# Tuning a nanobody against a DUF424 protein

The target was a DUF424 domain-containing protein from Methanosarcinaceae.

Target sequence: MYVKTYKTEKHFMVAACDKELIGQTLKNEKCEIKVNASFYQGEETTEDVLEDLLMRATTANLIGQKAVACAVRCGIVDPNTAIYFDEIPHALYFTL

Starting nanobody (numbered sequentially): QVQLQESGGGLVQPGSSLRLSCAASGFTFDDYNMHWVRQAPGKGPEWVSIIKSDGKRTNYATSVKGRFSISRDNPSKTLYLQMNSLRPEDSAVYYCARDDRGSYYNLKNLGFPYRGQGTQVTVSS

Here is the predicted structure of the unmutated complex.
């Protein structure tokens, strides 16, 4: 998986994706998304490291089965709220 | 052989507390993050809580946050769930689960292949 973090004074955003998705355009019946390397492709990460980052995140943007599974397993994403492009989930997380 | 055995469930009134335990054997407990998952009759499994292997990092489903507390005792290979202010919607079979990363990506099943037989919690007026 790739992860890229974005920090401000009050916010810590985590963007993550499965490696194979970089540069692809994903479509479903309602929308389309490009898996933009400039947004998602930071460092390579493991599931444990990504989960630790997500547990500290104020926001998260996740695409791919592995990336979204990490967010579900650490409790920040409800799997029923993910948007699917075929079998590829996309999920967003926000705190206040 | 991985073995997980839950206990401490029961029939209680709303507002009551229960403490669930999970005895682990057949693996290096200290190396694994652990979860609680619950399943009500006629529903899919619901993730409840995680505790990381160090026992310090935890998270909860929004439905139980502030009422439930997960803990572990690595020397005794035991996982706990303290459940306070129980509600009828908390009624379910509760399972402890070992976090088996990289084995499963099926979000509909939560990806926990190693879990115990469960302990029943029933909250009824």
């Amino acid at each position: 998986m790739y992860v890229k973090t974005y920090k401000t004074e009050k916010h810590f955003m985590v963007a993550a994706c499965d490696k194979e998705l970089i540069g692809q355009t994903l479509k479903n019946e309602k929308c389309e998304i490009k898996v933009n390397a400039s947004f998602y492709q930071g460092e390579e990460t493991t599931e444990d490291v990504l989960e630790d980052l997500l547990m500290r995140a104020t926001t998260a943007n996740l695409i791919g089965q592995k990336a979204v599974a990490c967010a579900v397993r650490c409790g920040i994403v409800d799997p029923n709220t993910a948007i699917y492009f075929d079998e590829i989930p996309h999920a967003l997380y926000f705190t206040l | 052989q991985v073995q997980l055995q839950e206990s401490g469930g029961g029939l209680v009134q709303p507002g009551s507390s229960l403490r669930l335990s999970c005895a682990a054997s057949g693996f290096t407990f200290d190396d694994y993050n652990m979860h609680w998952v619950r399943q009500a009759p006629g529903k899919g499994p619901e993730w409840v809580s995680i505790i990381k292997s160090d026992g310090k990092r935890t998270n909860y489903a929004t439905s139980v946050k502030g009422r439930f507390s997960i803990s572990r005792d690595n020397p005794s290979k035991t996982l706990y769930l303290q459940m306070n202010s129980l509600r009828p919607e908390d009624s379910a079979v509760y399972y402890c689960a070992r976090d088996d990363r990289g084995s499963y990506y099926n979000l509909k099943n939560l990806g926990f292949p190693y879990r115990g037989q469960g302990t029943q919690v029933t909250v009824s007026s």

All structures and outcomes here were predicted rather than measured, so real binding may differ.

## Round 1: R101K

Binder R101, in CDR3, formed a salt bridge with target D48. Lysine was predicted to stabilize the complex greatly, and this variant became the incumbent. K101 bridged both target D48 and E51 and lay against E47 and R73. The pose shifted too, bringing binder W47 against target D78, P79 and N80, so the gain may reflect the whole rearrangement.

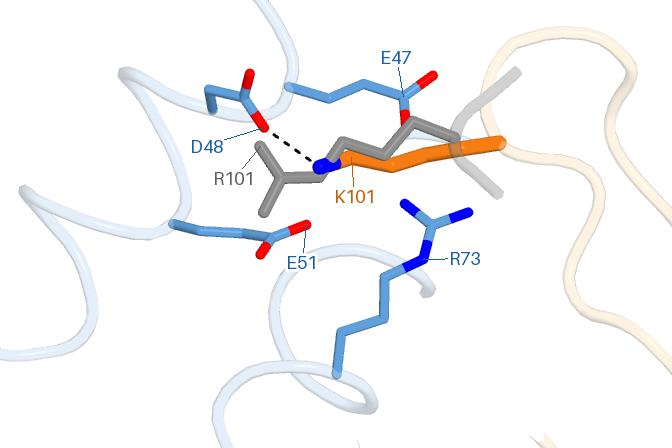
R101K beside target E47, D48, E51 and R73, with the old side chain gray, the new orange and the target blue. These views use one predicted model apiece and draw its polar contacts as dashes; only those that persist from model to model count as bonds in the text.

## Round 2: K52S/K101P/Y104P

Binder K52, in CDR2, paired with target E51, K101 with target D48 and E51, and Y104 rested on target A69. Together, the swaps sharply decreased predicted affinity. No reliable pose emerged. Losing two positive charges or constraining CDR3 with prolines could each be responsible.

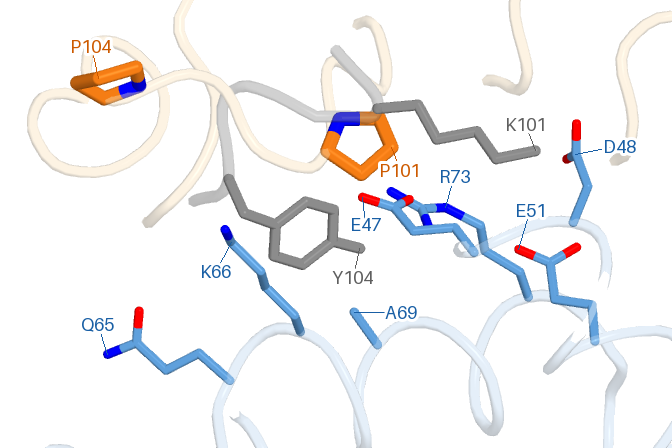
K101P and Y104P overlaid on the earlier pose, near target D48, E51 and A69.

## Round 3: N59V

In CDR2, binder N59 hydrogen-bonded to the backbone of target V72 and V77 and touched G75. The mutation compromised predicted affinity. Valine kept only the G75 contact, and its inability to make side-chain hydrogen bonds probably explains the loss.

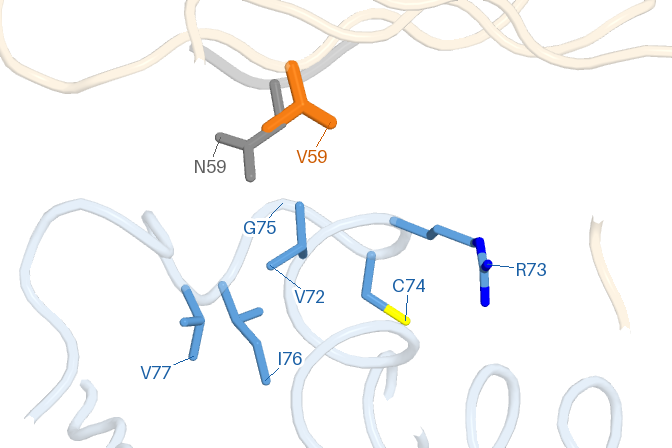
N59V beside target V72, G75 and V77.

## Round 4: N59E

The same backbone-binding asparagine became glutamate. For this variant, computed affinity declined steeply, and no dependable pose was found. A carboxylate cannot donate hydrogen bonds as an amide does, and likely sat poorly beside backbone carbonyls.

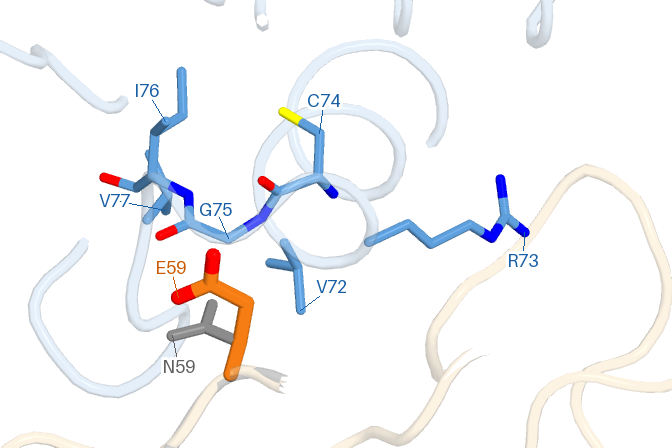
N59E overlaid on the earlier pose, near target V72, G75 and V77.

## Round 5: K52E/N106E/L107I

Binder K52 paired with target E51, N106 hydrogen-bonded to target E87, and L107 nestled against target V68 and A69. Predicted affinity was far lower than the incumbent's. The pose was uncertain, but both new glutamates replaced partners of acidic residues, making repulsion plausible.

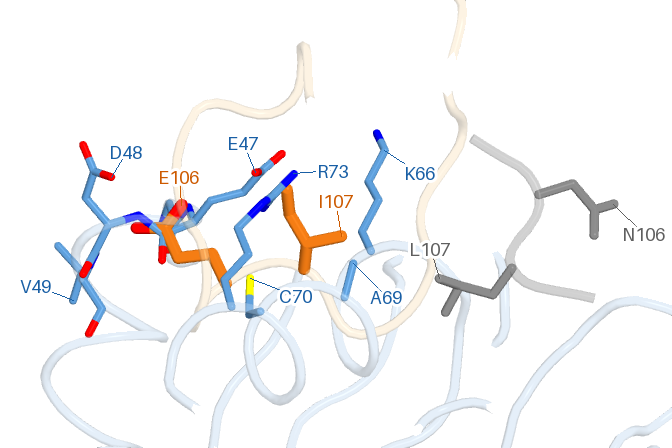
L107I and N106E overlaid on the earlier pose, with target E47, D48, K66, A69 and R73.

## Round 6: D99E

Binder D99, in CDR3, only grazed target R73. The swap left the modelled complex about as stable, so the incumbent stayed. The longer E99 formed a salt bridge with R73, but binder K101 lost its contacts with target D48 and R73, perhaps cancelling the benefit.

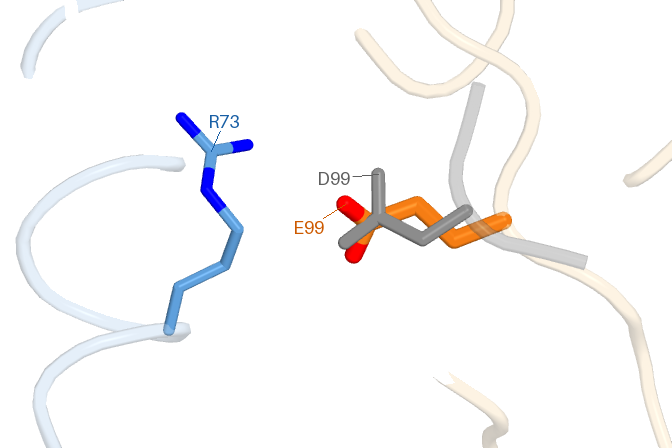
D99E beside target R73.

## Round 7: Y104W/N106I/K108W

Binder Y104 touched target A69, N106 bonded to target E87, and K108 met target Y84 and the D86 backbone. These CDR3 changes greatly decreased predicted affinity. W104 reached target Q65 and K66, and W108 spread across a patch including target V68, P79 and Y84, while I106 had no stable partner. The added bulk apparently could not replace the lost hydrogen bonds.

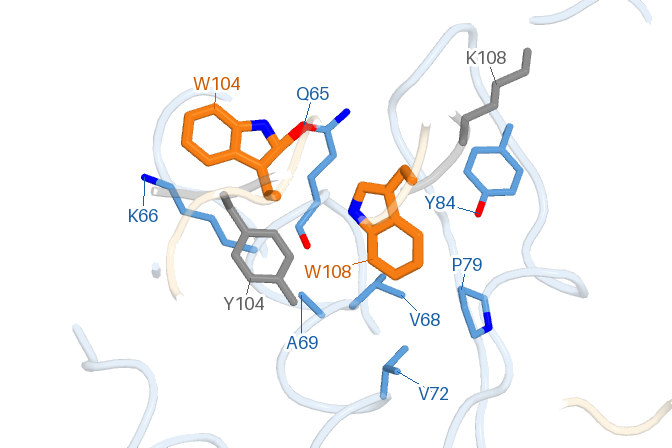
K108W and Y104W among target Q65, K66, V68, P79 and Y84.

## Round 8: S53G/Y104E/G111D

Of these binder residues, only Y104 had a steady partner, target A69. The mutations boosted predicted affinity, and all three were carried forward. None of the new residues held a target contact, although binder Y105 and L107 both gained one with target Q65. An indirect effect on loop shape is possible, but no single swap can take the credit.

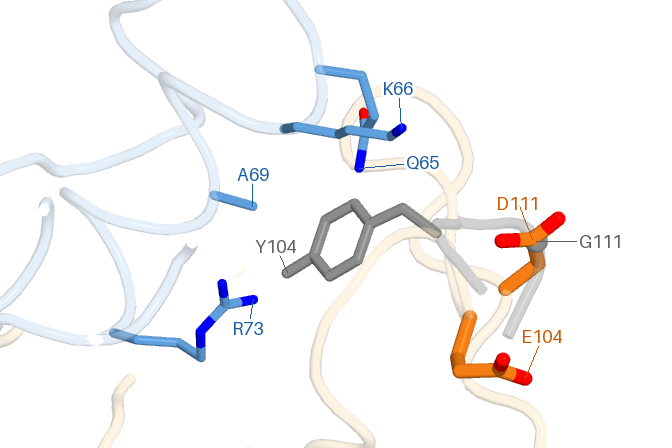
Y104E and G111D with target Q65, K66, A69 and R73.

## Round 9: L107G

Binder L107 sat against target Q65, V68 and A69, with its backbone bonded to Q65. With glycine, predicted affinity declined sharply. G107 made only a backbone hydrogen bond to target Y84, and binder E104 paired with target K66. The leucine had probably served as a hydrophobic anchor for CDR3.

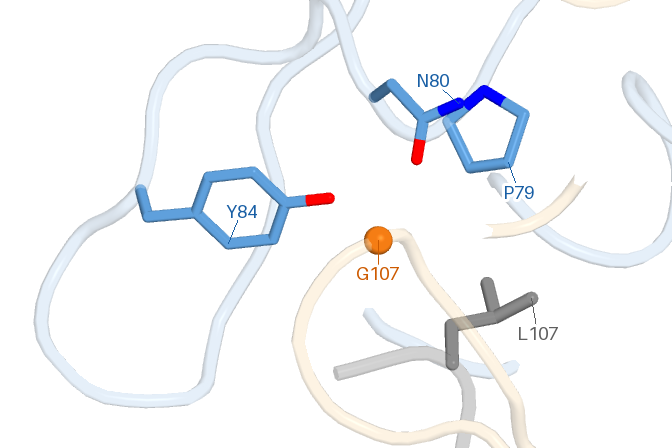
L107G near target P79, N80 and Y84, with the old binder overlaid on the new pose.

## Round 10: K101R

Binder K101 now paired with target D48 and leaned on R73. The reversion's predicted affinity was similar to the incumbent's, and lysine stayed. Arginine bridged target E47 and D48 but sat near the positive R73. Lysine's earlier advantage therefore seems to have depended on the surrounding sequence or pose.

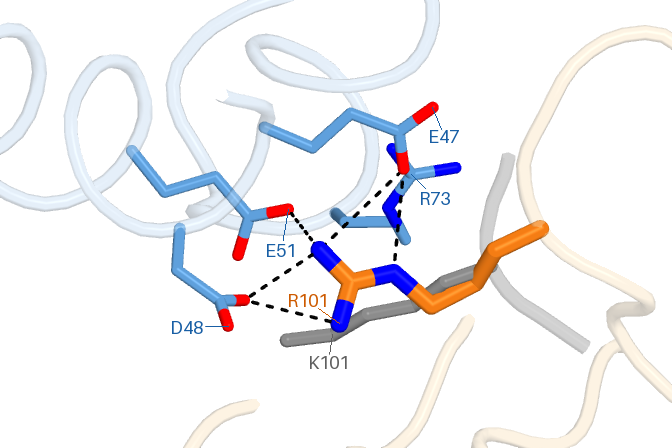
K101R beside target E47, D48, E51 and R73.

## Round 11: N33Y

Binder N33, in CDR1, made only glancing contact with target R73. Tyrosine was predicted to stabilize the complex greatly and joined the incumbent. Y33 lay against R73 and hydrogen-bonded to target E51. Its ring and hydroxyl likely let one side chain satisfy both neighbours.

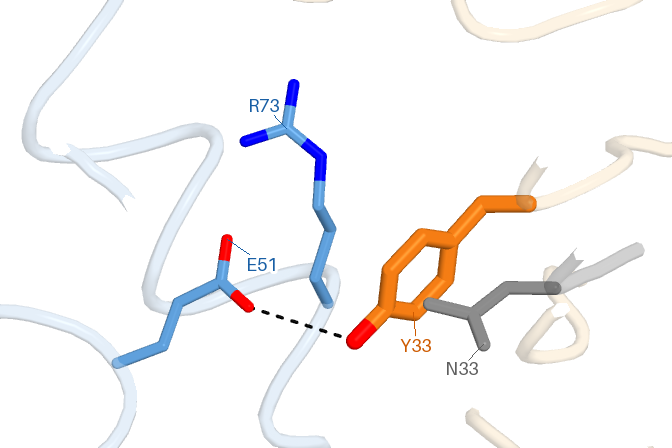
N33Y beside target E51 and R73.

## Round 12: Y33N/T58K/K101R

Binder Y33 engaged target E51 and R73, T58 brushed target G75, and K101 bridged target D48 and E51. The combination strongly decreased predicted affinity. N33 scarcely reached R73, K58 had no lasting partner, and R101 bridged target E47, D48 and E51. Rounds 10 and 11 suggest that losing tyrosine was the main cost, though T58K was never tested alone.

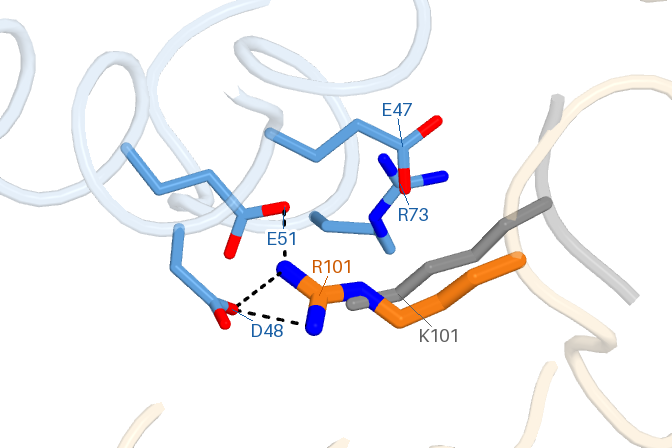
K101R among target E47, D48, E51 and R73.

## Round 13: K108Y

Binder K108 lay along target Y84 and E87 and bonded to the D86 backbone. The mutation spared predicted affinity but was not kept. Tyrosine preserved the packing without the hydrogen bond, suggesting that neither that bond nor the charge was essential.

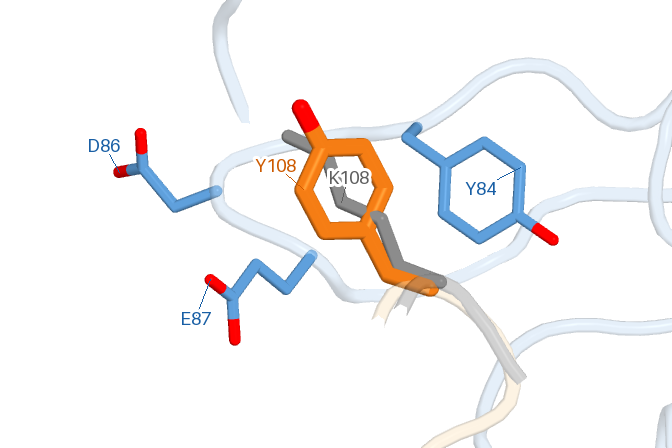
K108Y beside target Y84, D86 and E87.

## Round 14: R57F

Binder R57, in CDR2, rested on target M55 and C74. For this variant, computed affinity declined. F57 touched target C74 and G75 instead, while binder Y33 lost its bond to target E51 and binder N59 traded target V72 and V77 for G75. The rigid ring may have nudged these partners out of register.

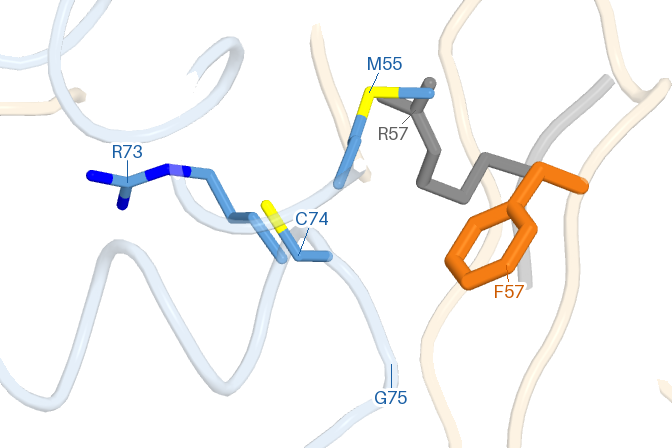
R57F beside target M55, C74 and G75.

## Round 15: Y33D/D99L/Y105A

All three binder residues held target R73: Y33 by packing, D99 now by a salt bridge and Y105 by a hydrogen bond. Predicted affinity was far below the incumbent's. D33 and L99 only skimmed R73, and A105 hardly reached target Q65. Dismantling the cluster around R73 was the likely cause.

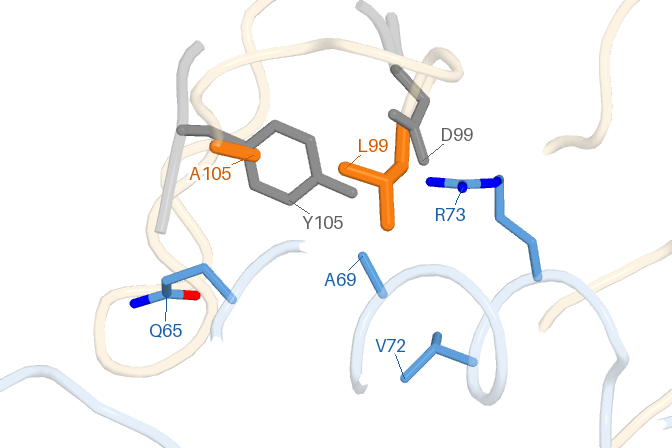
Y105A and D99L with target Q65, A69, V72 and R73.

## Round 16: N106R

Binder N106 now lightly touched target Q65 and E87. Arginine left predicted stability essentially unchanged and was not adopted. It packed against both and formed a salt bridge with E87, so the contacts alone do not explain the lack of gain.

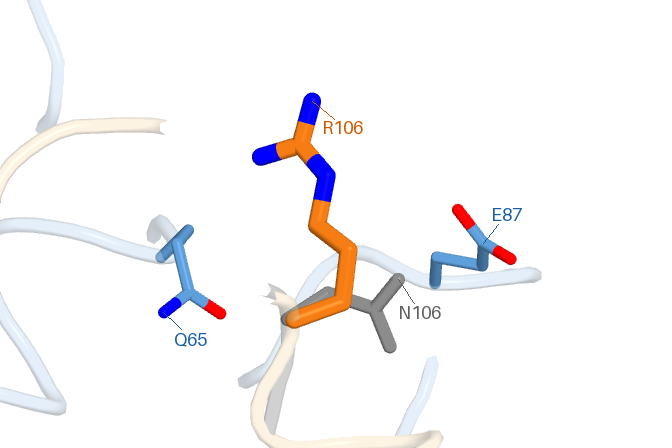
N106R beside target Q65 and E87.

## Round 17: Y33H

Binder Y33 bonded to target E51 and lay against R73. The change to histidine decreased predicted affinity. H33 kept the R73 contact but missed E51, probably because it is shorter, and binder N59 again lost its bonds to target V72 and V77.

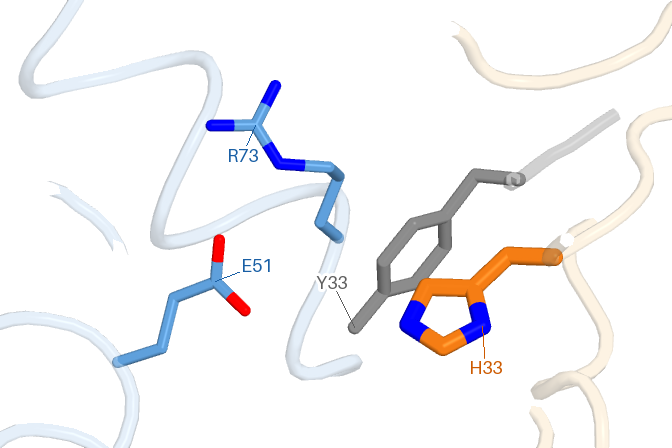
Y33H beside target E51 and R73.

## Round 18: K56S

Binder K56, in CDR2, had no persistent target contact. The mutation had little effect on predicted affinity, and the incumbent stayed. Serine found no partner either, consistent with a position outside the interface.

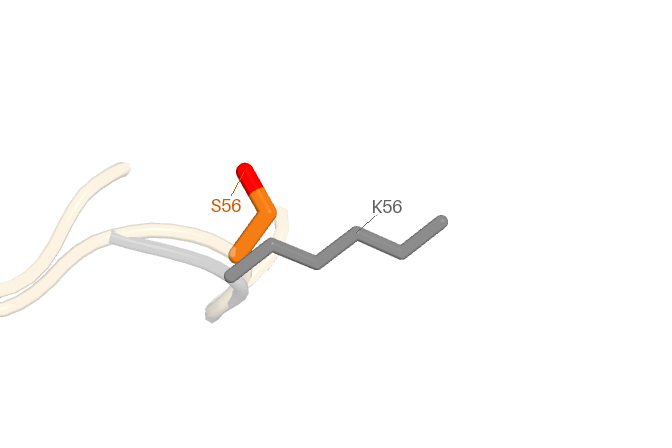
K56S, with no target residue close enough to draw.

## What the predictions favor

The best design carried N33Y/S53G/R101K/Y104E/G111D and was predicted to bind far better than the starting nanobody.

Final sequence: QVQLQESGGGLVQPGSSLRLSCAASGFTFDDYYMHWVRQAPGKGPEWVSIIKGDGKRTNYATSVKGRFSISRDNPSKTLYLQMNSLRPEDSAVYYCARDDKGSEYNLKNLDFPYRGQGTQVTVSS

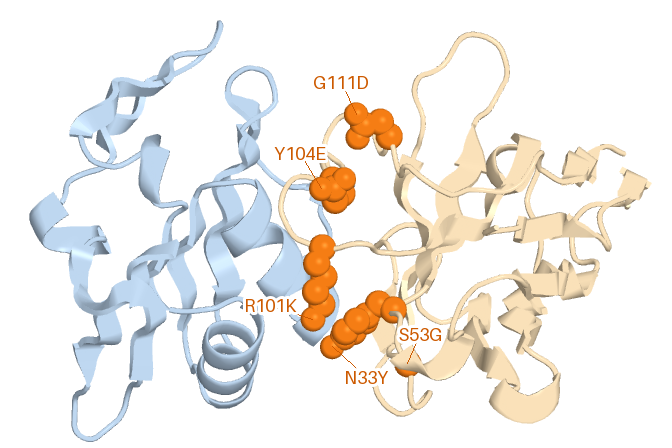
The final complex, with the target pale blue, the binder pale orange and the changed side chains as orange spheres.

The predictions favor a binder that surrounds target R73 while satisfying the nearby acids. That means tyrosine at binder position 33, reaching both target R73 and E51, supported by an acidic residue at binder 99 and by binder Y105. Binder 101 suits a positive side chain facing target D48 and E51, with lysine matching or beating arginine.

They also favor asparagine at binder 59 for the backbone of target V72 and V77, leucine at binder 107 against target V68 and A69, and arginine over phenylalanine at binder 57. The binder's framework residues W47 and T62 contacted the stretch around target D78 but were never varied. Binder positions 56, 106 and 108 each tolerated a single swap.

The models argue against shrinking binder Y33 or L107, or replacing the N59 amide with a hydrophobic or acidic group. CDR3 prolines, paired tryptophans and acids facing target E51 or E87 also look risky, though these were tested only in combinations.